# Fitting an antibody Fv to a Planctomycetia ZP domain-containing protein

The surface covered by this antibody combines a helical stretch, an adjoining loop rich in acidic residues, and several strands with a short aromatic loop between two of them. It belongs to a ZP domain-containing protein from Planctomycetia, and the sequence shown may be one domain of that protein.

Target: MIAIQYKYHDAGLVTATSGPRREASLVFKLCPIIYSEPPTVTLRFGGVFNDHSVSRFIASINNDAIGEDAYLARCDTIQIDTKVPSKDGDIFVFVGLDYFGEIQIHCQHLTELKA

Starting Fv: VH: QVQLVQSGAEVKKPGSSVKVSCKASGGDDSIYRISWVRQAPGQGLEWMGWISTRYGKTNYAQKFQGRVIITADESSNTAYMELNSLKSEDTAVYYCAKGRHYIDPFIFVSPGGWFEIWGQGTMVTVSS VL: DIVLTQTPLSLPVSLGDQASISCRSSQSLVARSGNSFLHWYLQKPGQSPKLLIYKASNRYSGVPDRFSGSGSGTDFTLKISRVEAEDLGVYFCSQRSPGSPLTFGAGTKLELK

Structure prediction before any mutation:
């Protein structure tokens, strides 16, 4: 069973990175209205099947983020996409950001790490 | 290649509602994020809000919060803007507009903050 | 909200003139990358707006090279090196910064003397 534990609505995207080994990482500071002591949470994606699309999306974020803010973007939503049939642990994650739009990340592994 | 085709002009009485449609055609691609912008006669442009057609998320300008409802039908590639409790100052041309067009099955919208494709506009006249 | 102030509001020209239109933002529009999120549109009479320049200085596909955009941060300029009849209309700047609503300048009408 694959689930994310935290609510990412109105979270601040702190960093976004992609690696050459089909990996991606999104670091969020969670919303202080939702969490009285908002944690910093890392979503780490491994075995990314659509790594070229994910890399392009991450590059656009880093390219167009406003330079004076602590955050690259404001998150609208992150959710596991249950409309697509899952195969042997394959995971489909919708990531929606306020300014940068939406991407579906197709991956083998998703890790949610509290700082 | 993608075109946004809007519904025809409407004349409305104060207190009524209007619903304007915006259909994507020519490219047969799904509408991913559509914005609505209006222009009163002789005036500038005013952003009203957007919808993400993939998951139905909306974002409304504060001025229109509570009066505007933006919806979409992904199966028909059509977005809708409904403005309620019409007043004479709502007389304007209403545009739908779309940002950067991606041909990537996994990136639904990357607007970049500008509009590359505009509908032809729909004149809505509110008069007694 | 981020206010965009355009000057002049009306710019009478003769065909062949050089034209210069200013847009000033109440807040910086510069990204970490150095890009500025300021865009320019032309609305010809009876038509929808059309994108001319995105991210301060990038000409959109099909826009003639007589149009150029410059500026960074808060002060931006659109220049037309030789005005043609098809360039007449109203020019708008716009911005979309994260966390702020999209806003437009009031417009600059380019018209014949």
């Amino acid at each position: 069973m694959i689930a994310i534990q935290y609510k990412y609505h109105d979270a601040g995207l702190v960093t976004a990175t992609s690696g050459p080994r089909r990996e991606a990482s999104l670091v969020f500071k969670l919303c202080p209205i939702i969490y009285s002591e908002p944690p910093t949470v890392t979503l780490r994606f491994g075995g990314v099947f659509n790594d070229h699309s994910v890399s392009r999306f991450i590059a656009s974020i880093n390219n167009d983020a406003i330079g004076e803010d602590a955050y690259l973007a404001r998150c609208d939503t992150i959710q596991i996409d249950t409309k697509v049939p899952s195969k042997d642990g394959d995971i489909f994650v919708f990531v929606g950001l306020d300014y940068f739009g939406e991407i579906q990340i197709h991956c083998q592994h998703l890790t949610e790490l509290k700082a | 290649q993608v075109q946004l085709v809007q519904s025809g002009a409407e004349v409305k009485k104060p207190g009524s509602s209007v619903k304007v449609s915006c259909k994507a055609s020519g490219g047969d691609d799904s509408i991913y994020r559509i914005s609505w912008v209006r222009q009163a006669p002789g005036q500038g442009l005013e952003w009203m809000g957007w919808i993400s057609t993939r998951y139905g998320k909306t974002n409304y300008a504060q001025k229109f919060q509570g009066r505007v409802i933006i919806t979409a039908d992904e199966s028909s590639n059509t977005a809708y803007m409904e403005l309620n409790s019409l007043k004479s100052e709502d007389t304007a041309v209403y545009y739908c507009a779309k940002g950067r067009h991606y041909i990537d099955p996994f990136i639904f919208v990357s607007p970049g903050g500008w509009f590359e494709i505009w509908g032809q506009g729909t004149m809505v006249t509110v008069s007694s | 909200d981020i206010v965009l102030t355009q000057t002049p509001l009306s710019l009478p020209v003769s065909l062949g003139d050089q034209a210069s239109i200013s847009c000033r933002s109440s807040q910086s529009l510069v990204a970490r990358s150095g890009n500025s999120f300021l865009h320019w549109y032309l609305q010809k009479p009876g038509q929808s707006p059309k994108l001319l320049i995105y991210k301060a200085s990038n000409r959109y596909s099909g826009v003639p090279d007589r149009f150029s955009g410059s500026g960074s941060g808060t002060d931006f300029t659109l220049k037309i090196s030789r005005v043609e009849a098809e360039d007449l209309g109203v020019y708008f700047c716009s911005q979309r910064s994260p966390g702020s609503p999209l806003t437009f300048g009031a417009g600059t009408k380019l018209e014949l003397k």

All structures and outcomes here were predicted by computation, and binding was never measured. Antibody residues carry H: (heavy) or L: (light) and are numbered sequentially along each chain; unprefixed residues belong to the target. Each trial mutated the best design so far, called the parent, and was compared with it.

## 1. CDR-H1 and CDR-H3

The first trial made H:R33→G/H:Y102→E. The starting Fv had no reliable placement on the target, so neither old residue had assignable contacts.

The variant ranked higher and became the parent. H:E102 formed a salt bridge with R56, while H:G33 made no persistent contact. Pairing an acid with the helix's arginine may have helped position the antibody, although removing H:R33 could also have contributed.

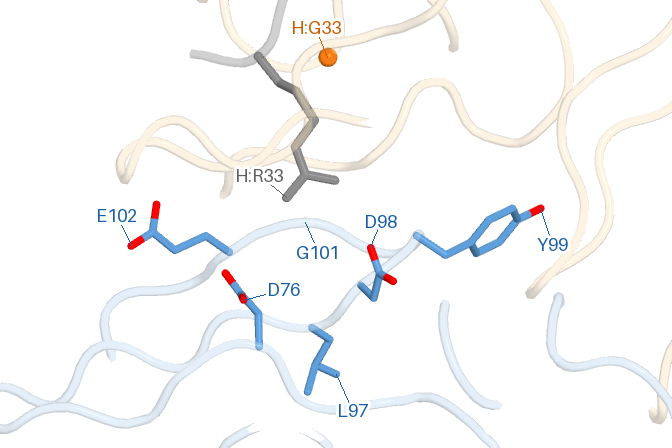
H:R33→G near target D98, Y99 and E102, with the old side chain gray, the new one orange and target residues blue. In every panel, a dashed line is a polar contact in that particular model; the text counts only contacts that most of the models share.

## 2. The three light-chain CDRs

Next came L:V30→M/L:K55→F/L:R96→K. L:V30 had shared a backbone hydrogen bond with G67, and L:K55 had grazed D64. L:R96 had packed against Y99 and made a backbone hydrogen bond to it.

The variant scored far below the parent and could not be placed reliably. Lysine keeps arginine's charge but lacks its flat guanidinium group, which may have suited the Y99 ring. Either of the other mutations could equally have been responsible.

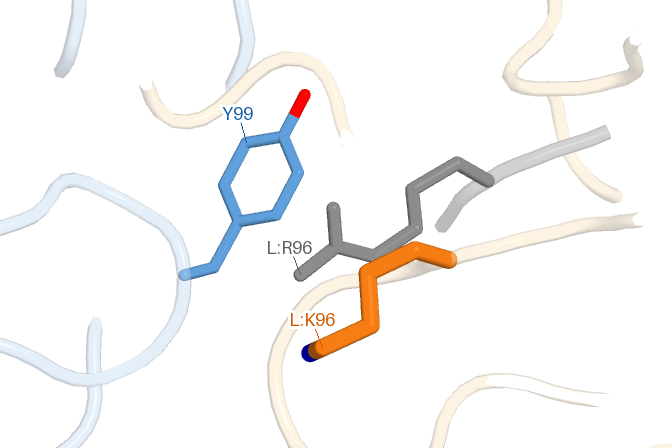
L:R96→K beside target Y99.

## 3. CDR-H2 and CDR-H3

In H:Y55→F/H:S110→T, one mutation removed a hydroxyl from a ring that had packed on F94. The other added a methyl group to a serine that had hydrogen-bonded to the Y99 backbone.

This was a poorer predicted binder, with an uncertain position on the target. Both substitutions were conservative, and the contacts did not explain the decline.

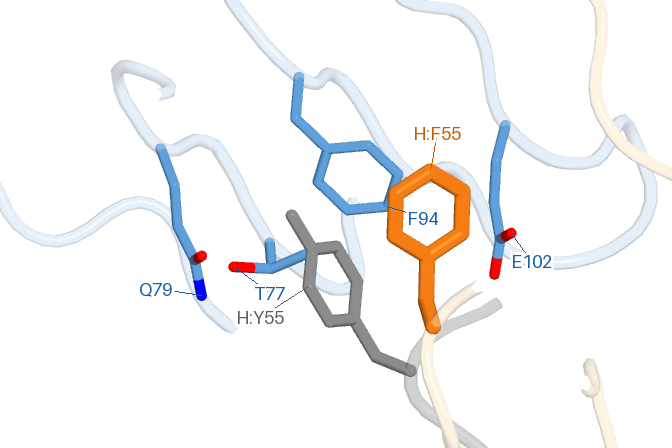
H:Y55→F near target Q79, F94 and E102.

## 4. CDR-H2, CDR-H3 and CDR-L1

This trial combined H:N59→K/H:D104→H/L:R32→K. H:N59 had only brushed D98, whereas H:D104 had nestled against the helix, hydrogen-bonding to S53 and forming a salt bridge with R56. L:R32 had shared a backbone hydrogen bond with A65 and packed against A65, G67 and L72.

The combination was computed to be strongly unfavorable, and no dependable arrangement emerged. Losing the negative charge beside R56 was a plausible cause, though it was not tested alone.

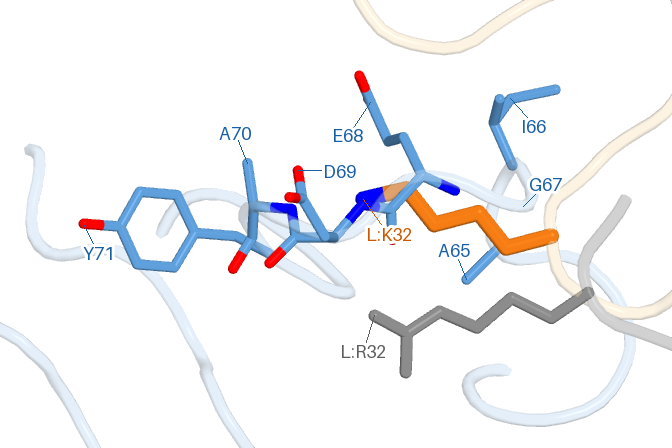
L:R32→K, laid onto the parent's pose, beside the target loop from A65 to Y71.

## 5. CDR-H2, CDR-H3 and CDR-L1

The mutations were H:T53→P/H:S110→F/L:F37→L. H:T53 had lightly touched E102, H:S110 had bonded to the Y99 backbone, and L:F37 had rested on D64 and I66.

The variant ranked about level with the parent, which was retained. H:P53 had no lasting contact, H:F110 packed on R56 and S60, and L:L37 only skimmed D64, I66 and Y99. New helix packing may have offset the losses. The serine's hydrogen bond appeared dispensable here, making its loss a doubtful explanation for trial 3.

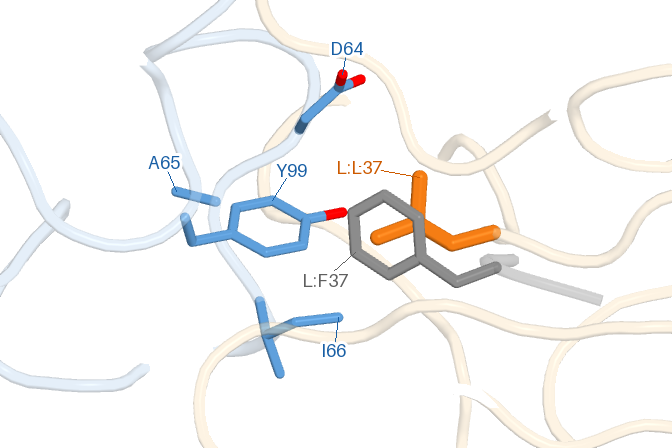
L:F37→L near target D64, I66 and Y99.

## 6. CDR-H2, CDR-H3 and CDR-L1

H:T53→P/H:I103→K/L:R32→G altered two residues in marginal contact, H:T53 with E102 and H:I103 with R56. It also removed the L:R32 side chain, which had lain against A65, G67 and L72.

The design ranked lower and had no trustworthy placement. Because the proline had been tolerated in trial 5, suspicion fell on the other mutations. Lysine might have been repelled by R56, and glycine might have cost packing and loosened the loop.

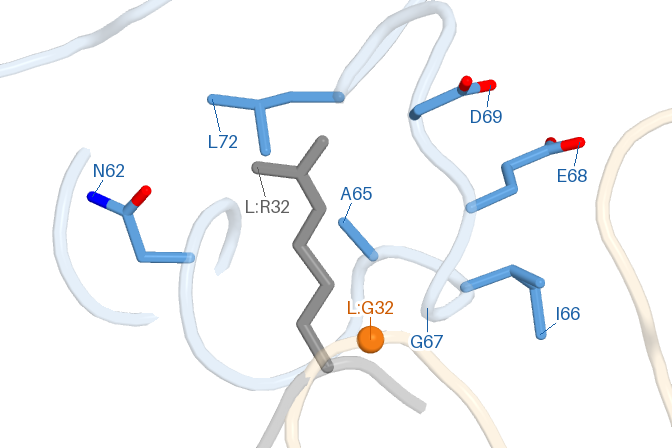
L:R32→G, laid onto the parent's pose, near target A65, G67 and L72.

## 7. CDR-H3, CDR-L1 and CDR-L3

Here the changes were H:F106→I/L:A31→Y/L:S97→M. H:F106 had packed on N50 and S53 while pairing its backbone with Q104. L:A31 had sat against D64, and L:S97 had grazed I66 and Y99.

The modelled interface deteriorated sharply, leaving the antibody's position unresolved. Isoleucine may have been a poor substitute for the flat ring, or the larger light-chain residues may have crowded the target loop.

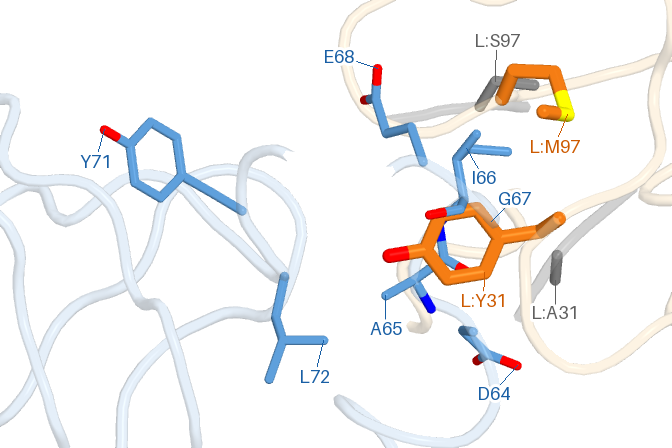
L:A31→Y/L:S97→M, laid onto the parent's pose, near target D64, A65 and I66.

## 8. CDR-H2 and CDR-H3

H:K57→R/H:V109→R introduced two arginines. H:K57 had packed against D76 and formed a salt bridge with it, while H:V109 had made only glancing contact with F100.

The pair scored far above the parent and was carried forward. H:R57 kept the salt bridge and also packed on F94 and E102, and H:R109 hydrogen-bonded to S60. Arginine's reach and broad, hydrogen-bonding tip probably suited these sites, but the gain could not be divided between them.

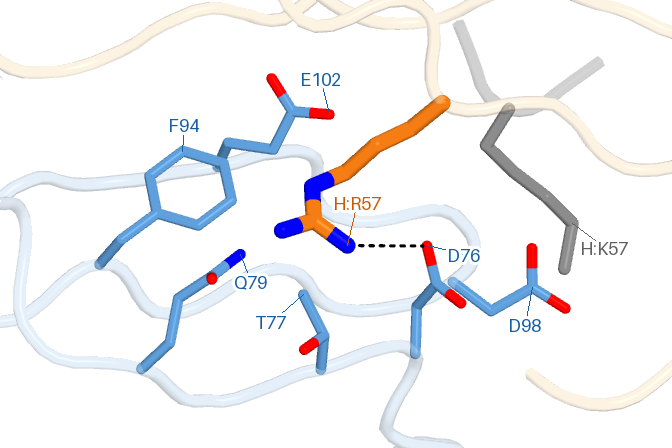
H:K57→R near target D76, F94 and E102.

## 9. CDR-L1

L:S28→T/L:A31→M enlarged a serine at the fringe of E68 and the alanine lying on D64.

The result was a poorer predicted binder. L:T28 made no consistent contact, and L:M31 still packed on D64. Elsewhere, H:F108 gained packing on E102 and L:K55 formed a salt bridge with D64, but L:P98 lost its packing on F100. As in trial 7, extra bulk at L:31 may have disturbed the light chain's fit.

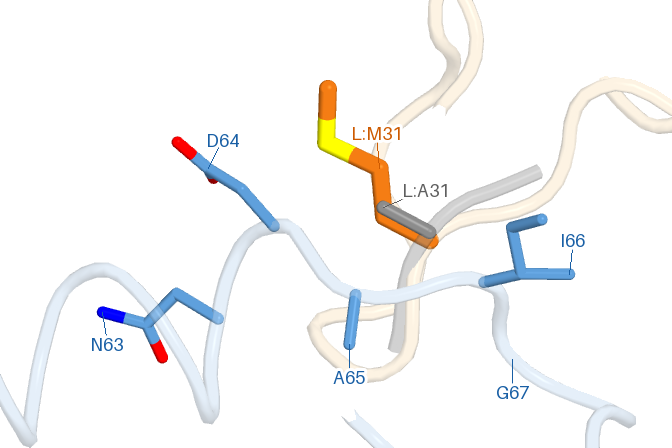
L:A31→M beside target N63, D64 and A65.

## 10. CDR-H1 and CDR-L3

H:G33→R/L:S97→V/L:G99→L restored the starting arginine and added hydrophobic side chains to CDR-L3. Neither glycine had held a steady contact, and L:S97 had just reached I66 and Y99.

The modelled interface improved, and this design became the parent. H:R33 hydrogen-bonded to the D98 backbone, L:V97 packed on I66, and L:L99 lay against D69, Y71, A73 and R74. H:F108 gained packing on E102, while L:R32 lost a hydrogen bond to the D69 backbone and L:F37 lost its packing on I66. Filling unused space probably outweighed those losses. The arginine's return also suggested that its removal had not driven the gain in trial 1.

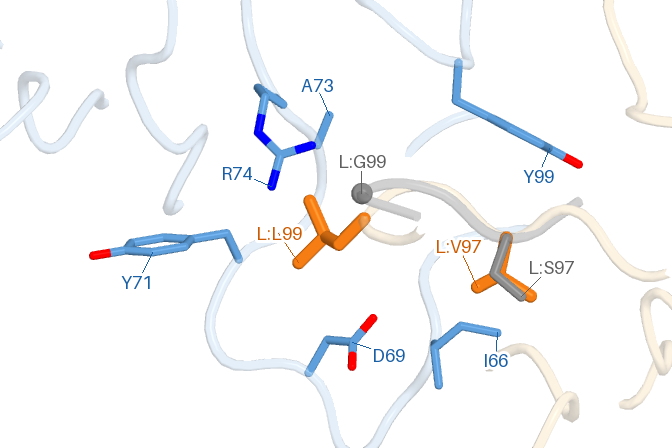
L:G99→L/L:S97→V near target I66, D69, Y71, A73 and R74.

## 11. CDR-H2 and CDR-L3

H:Y55→W/L:P98→H changed the tyrosine on F94 and a proline that had packed against I66, Y99 and F100.

The variant scored below the parent. Yet H:W55 still packed on F94, and L:H98 kept the proline's partners, added A65, D69 and L72, and hydrogen-bonded to D69 and the backbones of I66 and Y71. These richer contacts did not account for the outcome. Losing proline's rigidity or accommodating tryptophan's bulk may have carried a cost.

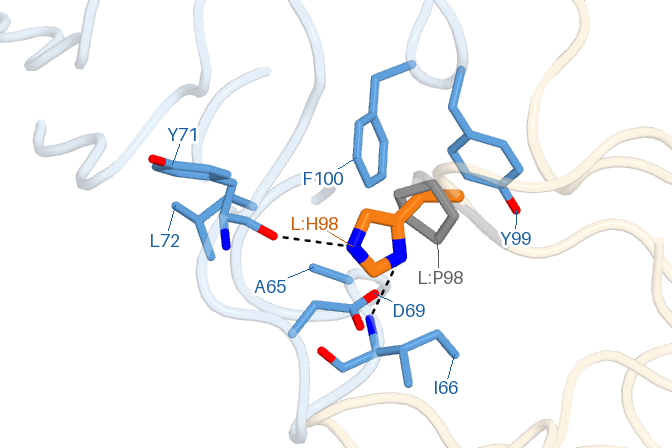
L:P98→H among target I66, D69, Y71, Y99 and F100.

## 12. CDR-L1

In L:L29→F/L:A31→G, the leucine had been in faint contact with I66 and the alanine had packed on D64.

The ranking was essentially unchanged, so the parent stayed. L:F29 still only brushed I66, and L:G31 lightly touched N63 through I66. A new hydrogen bond from L:N35 to D64 and renewed L:F37 packing on I66 may have compensated for the missing methyl group.

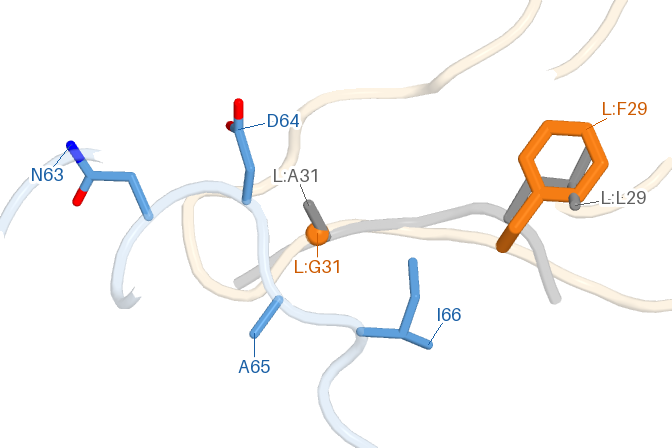
L:A31→G/L:L29→F beside target N63, D64, A65 and I66.

## 13. CDR-H2, CDR-H3 and CDR-L1

This trial made H:Y55→F/H:D104→E/L:V30→L. H:Y55 had rested on F94, H:D104 had hydrogen-bonded to S53 and paired with R56, and L:V30 had skimmed I66 and G67.

The set was computed to be favorable and became the parent. H:F55 packed on F94 and E102, H:E104 retained the R56 salt bridge without the S53 bond, and L:L30 shared a backbone hydrogen bond with G67. H:Y32 gained packing and a hydrogen bond with target E102, and H:F106 shifted its packing from N50 and S53 to Q104. Meanwhile, H:E102 lost its salt bridge with R56.

The longer acid may have let the heavy chain settle closer to the strands. Since H:Y55→F had also appeared in trial 3, its effect seemed to depend on, or be outweighed by, the surrounding changes.

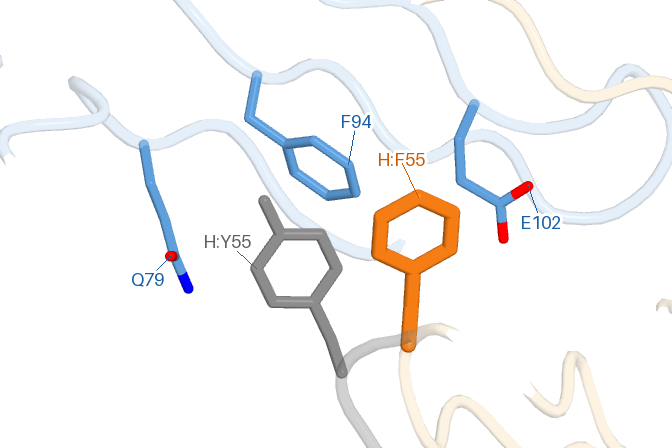
H:Y55→F beside target Q79, F94 and E102.

## 14. CDR-H1 and CDR-L1

H:R33→D/L:R32→P replaced two arginines. H:R33 had hydrogen-bonded to the D98 backbone and formed a salt bridge with E102. L:R32 had packed on A65 and made backbone hydrogen bonds with N63 and A65.

The variant ranked far lower. The antibody shifted, H:D33 held no stable contact, and L:P32 kept only the A65 packing. H:Y32 also lost its contacts with E102, and H:W50 its packing on D98. Aspartate was probably repelled by the acidic patch, while proline, lacking an amide hydrogen, could have disrupted the backbone pairing.

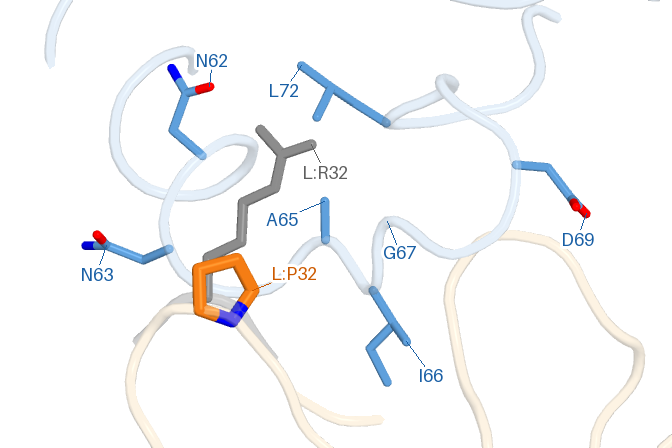
L:R32→P near target N63, A65 and G67.

## What the predictions favor

The best design came from trial 13. It ranked far above the start and had a confidently predicted interface. It carried H:Y55→F/H:K57→R/H:Y102→E/H:D104→E/H:V109→R and L:V30→L/L:S97→V/L:G99→L.

Final Fv: VH: QVQLVQSGAEVKKPGSSVKVSCKASGGDDSIYRISWVRQAPGQGLEWMGWISTRFGRTNYAQKFQGRVIITADESSNTAYMELNSLKSEDTAVYYCAKGRHEIEPFIFRSPGGWFEIWGQGTMVTVSS VL: DIVLTQTPLSLPVSLGDQASISCRSSQSLLARSGNSFLHWYLQKPGQSPKLLIYKASNRYSGVPDRFSGSGSGTDFTLKISRVEAEDLGVYFCSQRVPLSPLTFGAGTKLELK

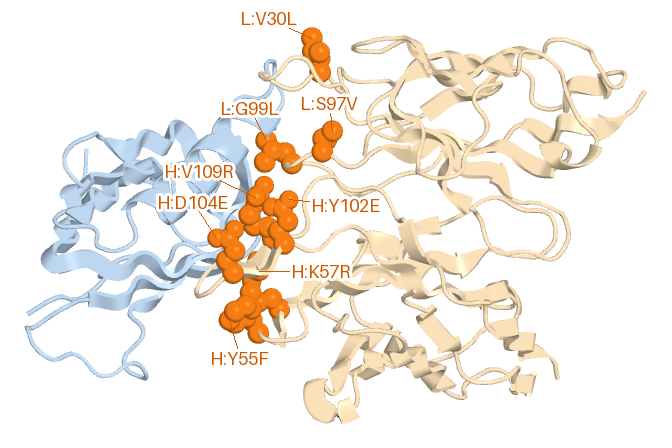
The whole final complex, with the target pale blue, the antibody pale orange and side chains that differ from the start as orange spheres.

No mutation was tested alone, so these preferences are inferences. Against the acidic patch of D76, D98 and E102, the predictions favor arginines at H:33 and H:57, supported by aromatic rings at H:32, H:50 and H:55. On the helix they favor an acid at H:104 facing R56, with H:I107 and H:R109 packing on F57. The backbones of H:F106 and H:F108 pair with Q104 and E102.

In the light chain, they favor a CDR-L1 backbone able to hydrogen-bond with N63, A65 and G67, with a small residue at L:31. CDR-L3 supplies L:R96 against Y99, compact nonpolar L:V97 and L:P98 over I66, and L:L99 against Y71 and its neighbors.

The changes to avoid, on these predictions, are an acid at H:33, loss of the acid at H:104, bulk at L:31, and replacement of L:R32 or L:P98, even when the substitute appears to make more contacts.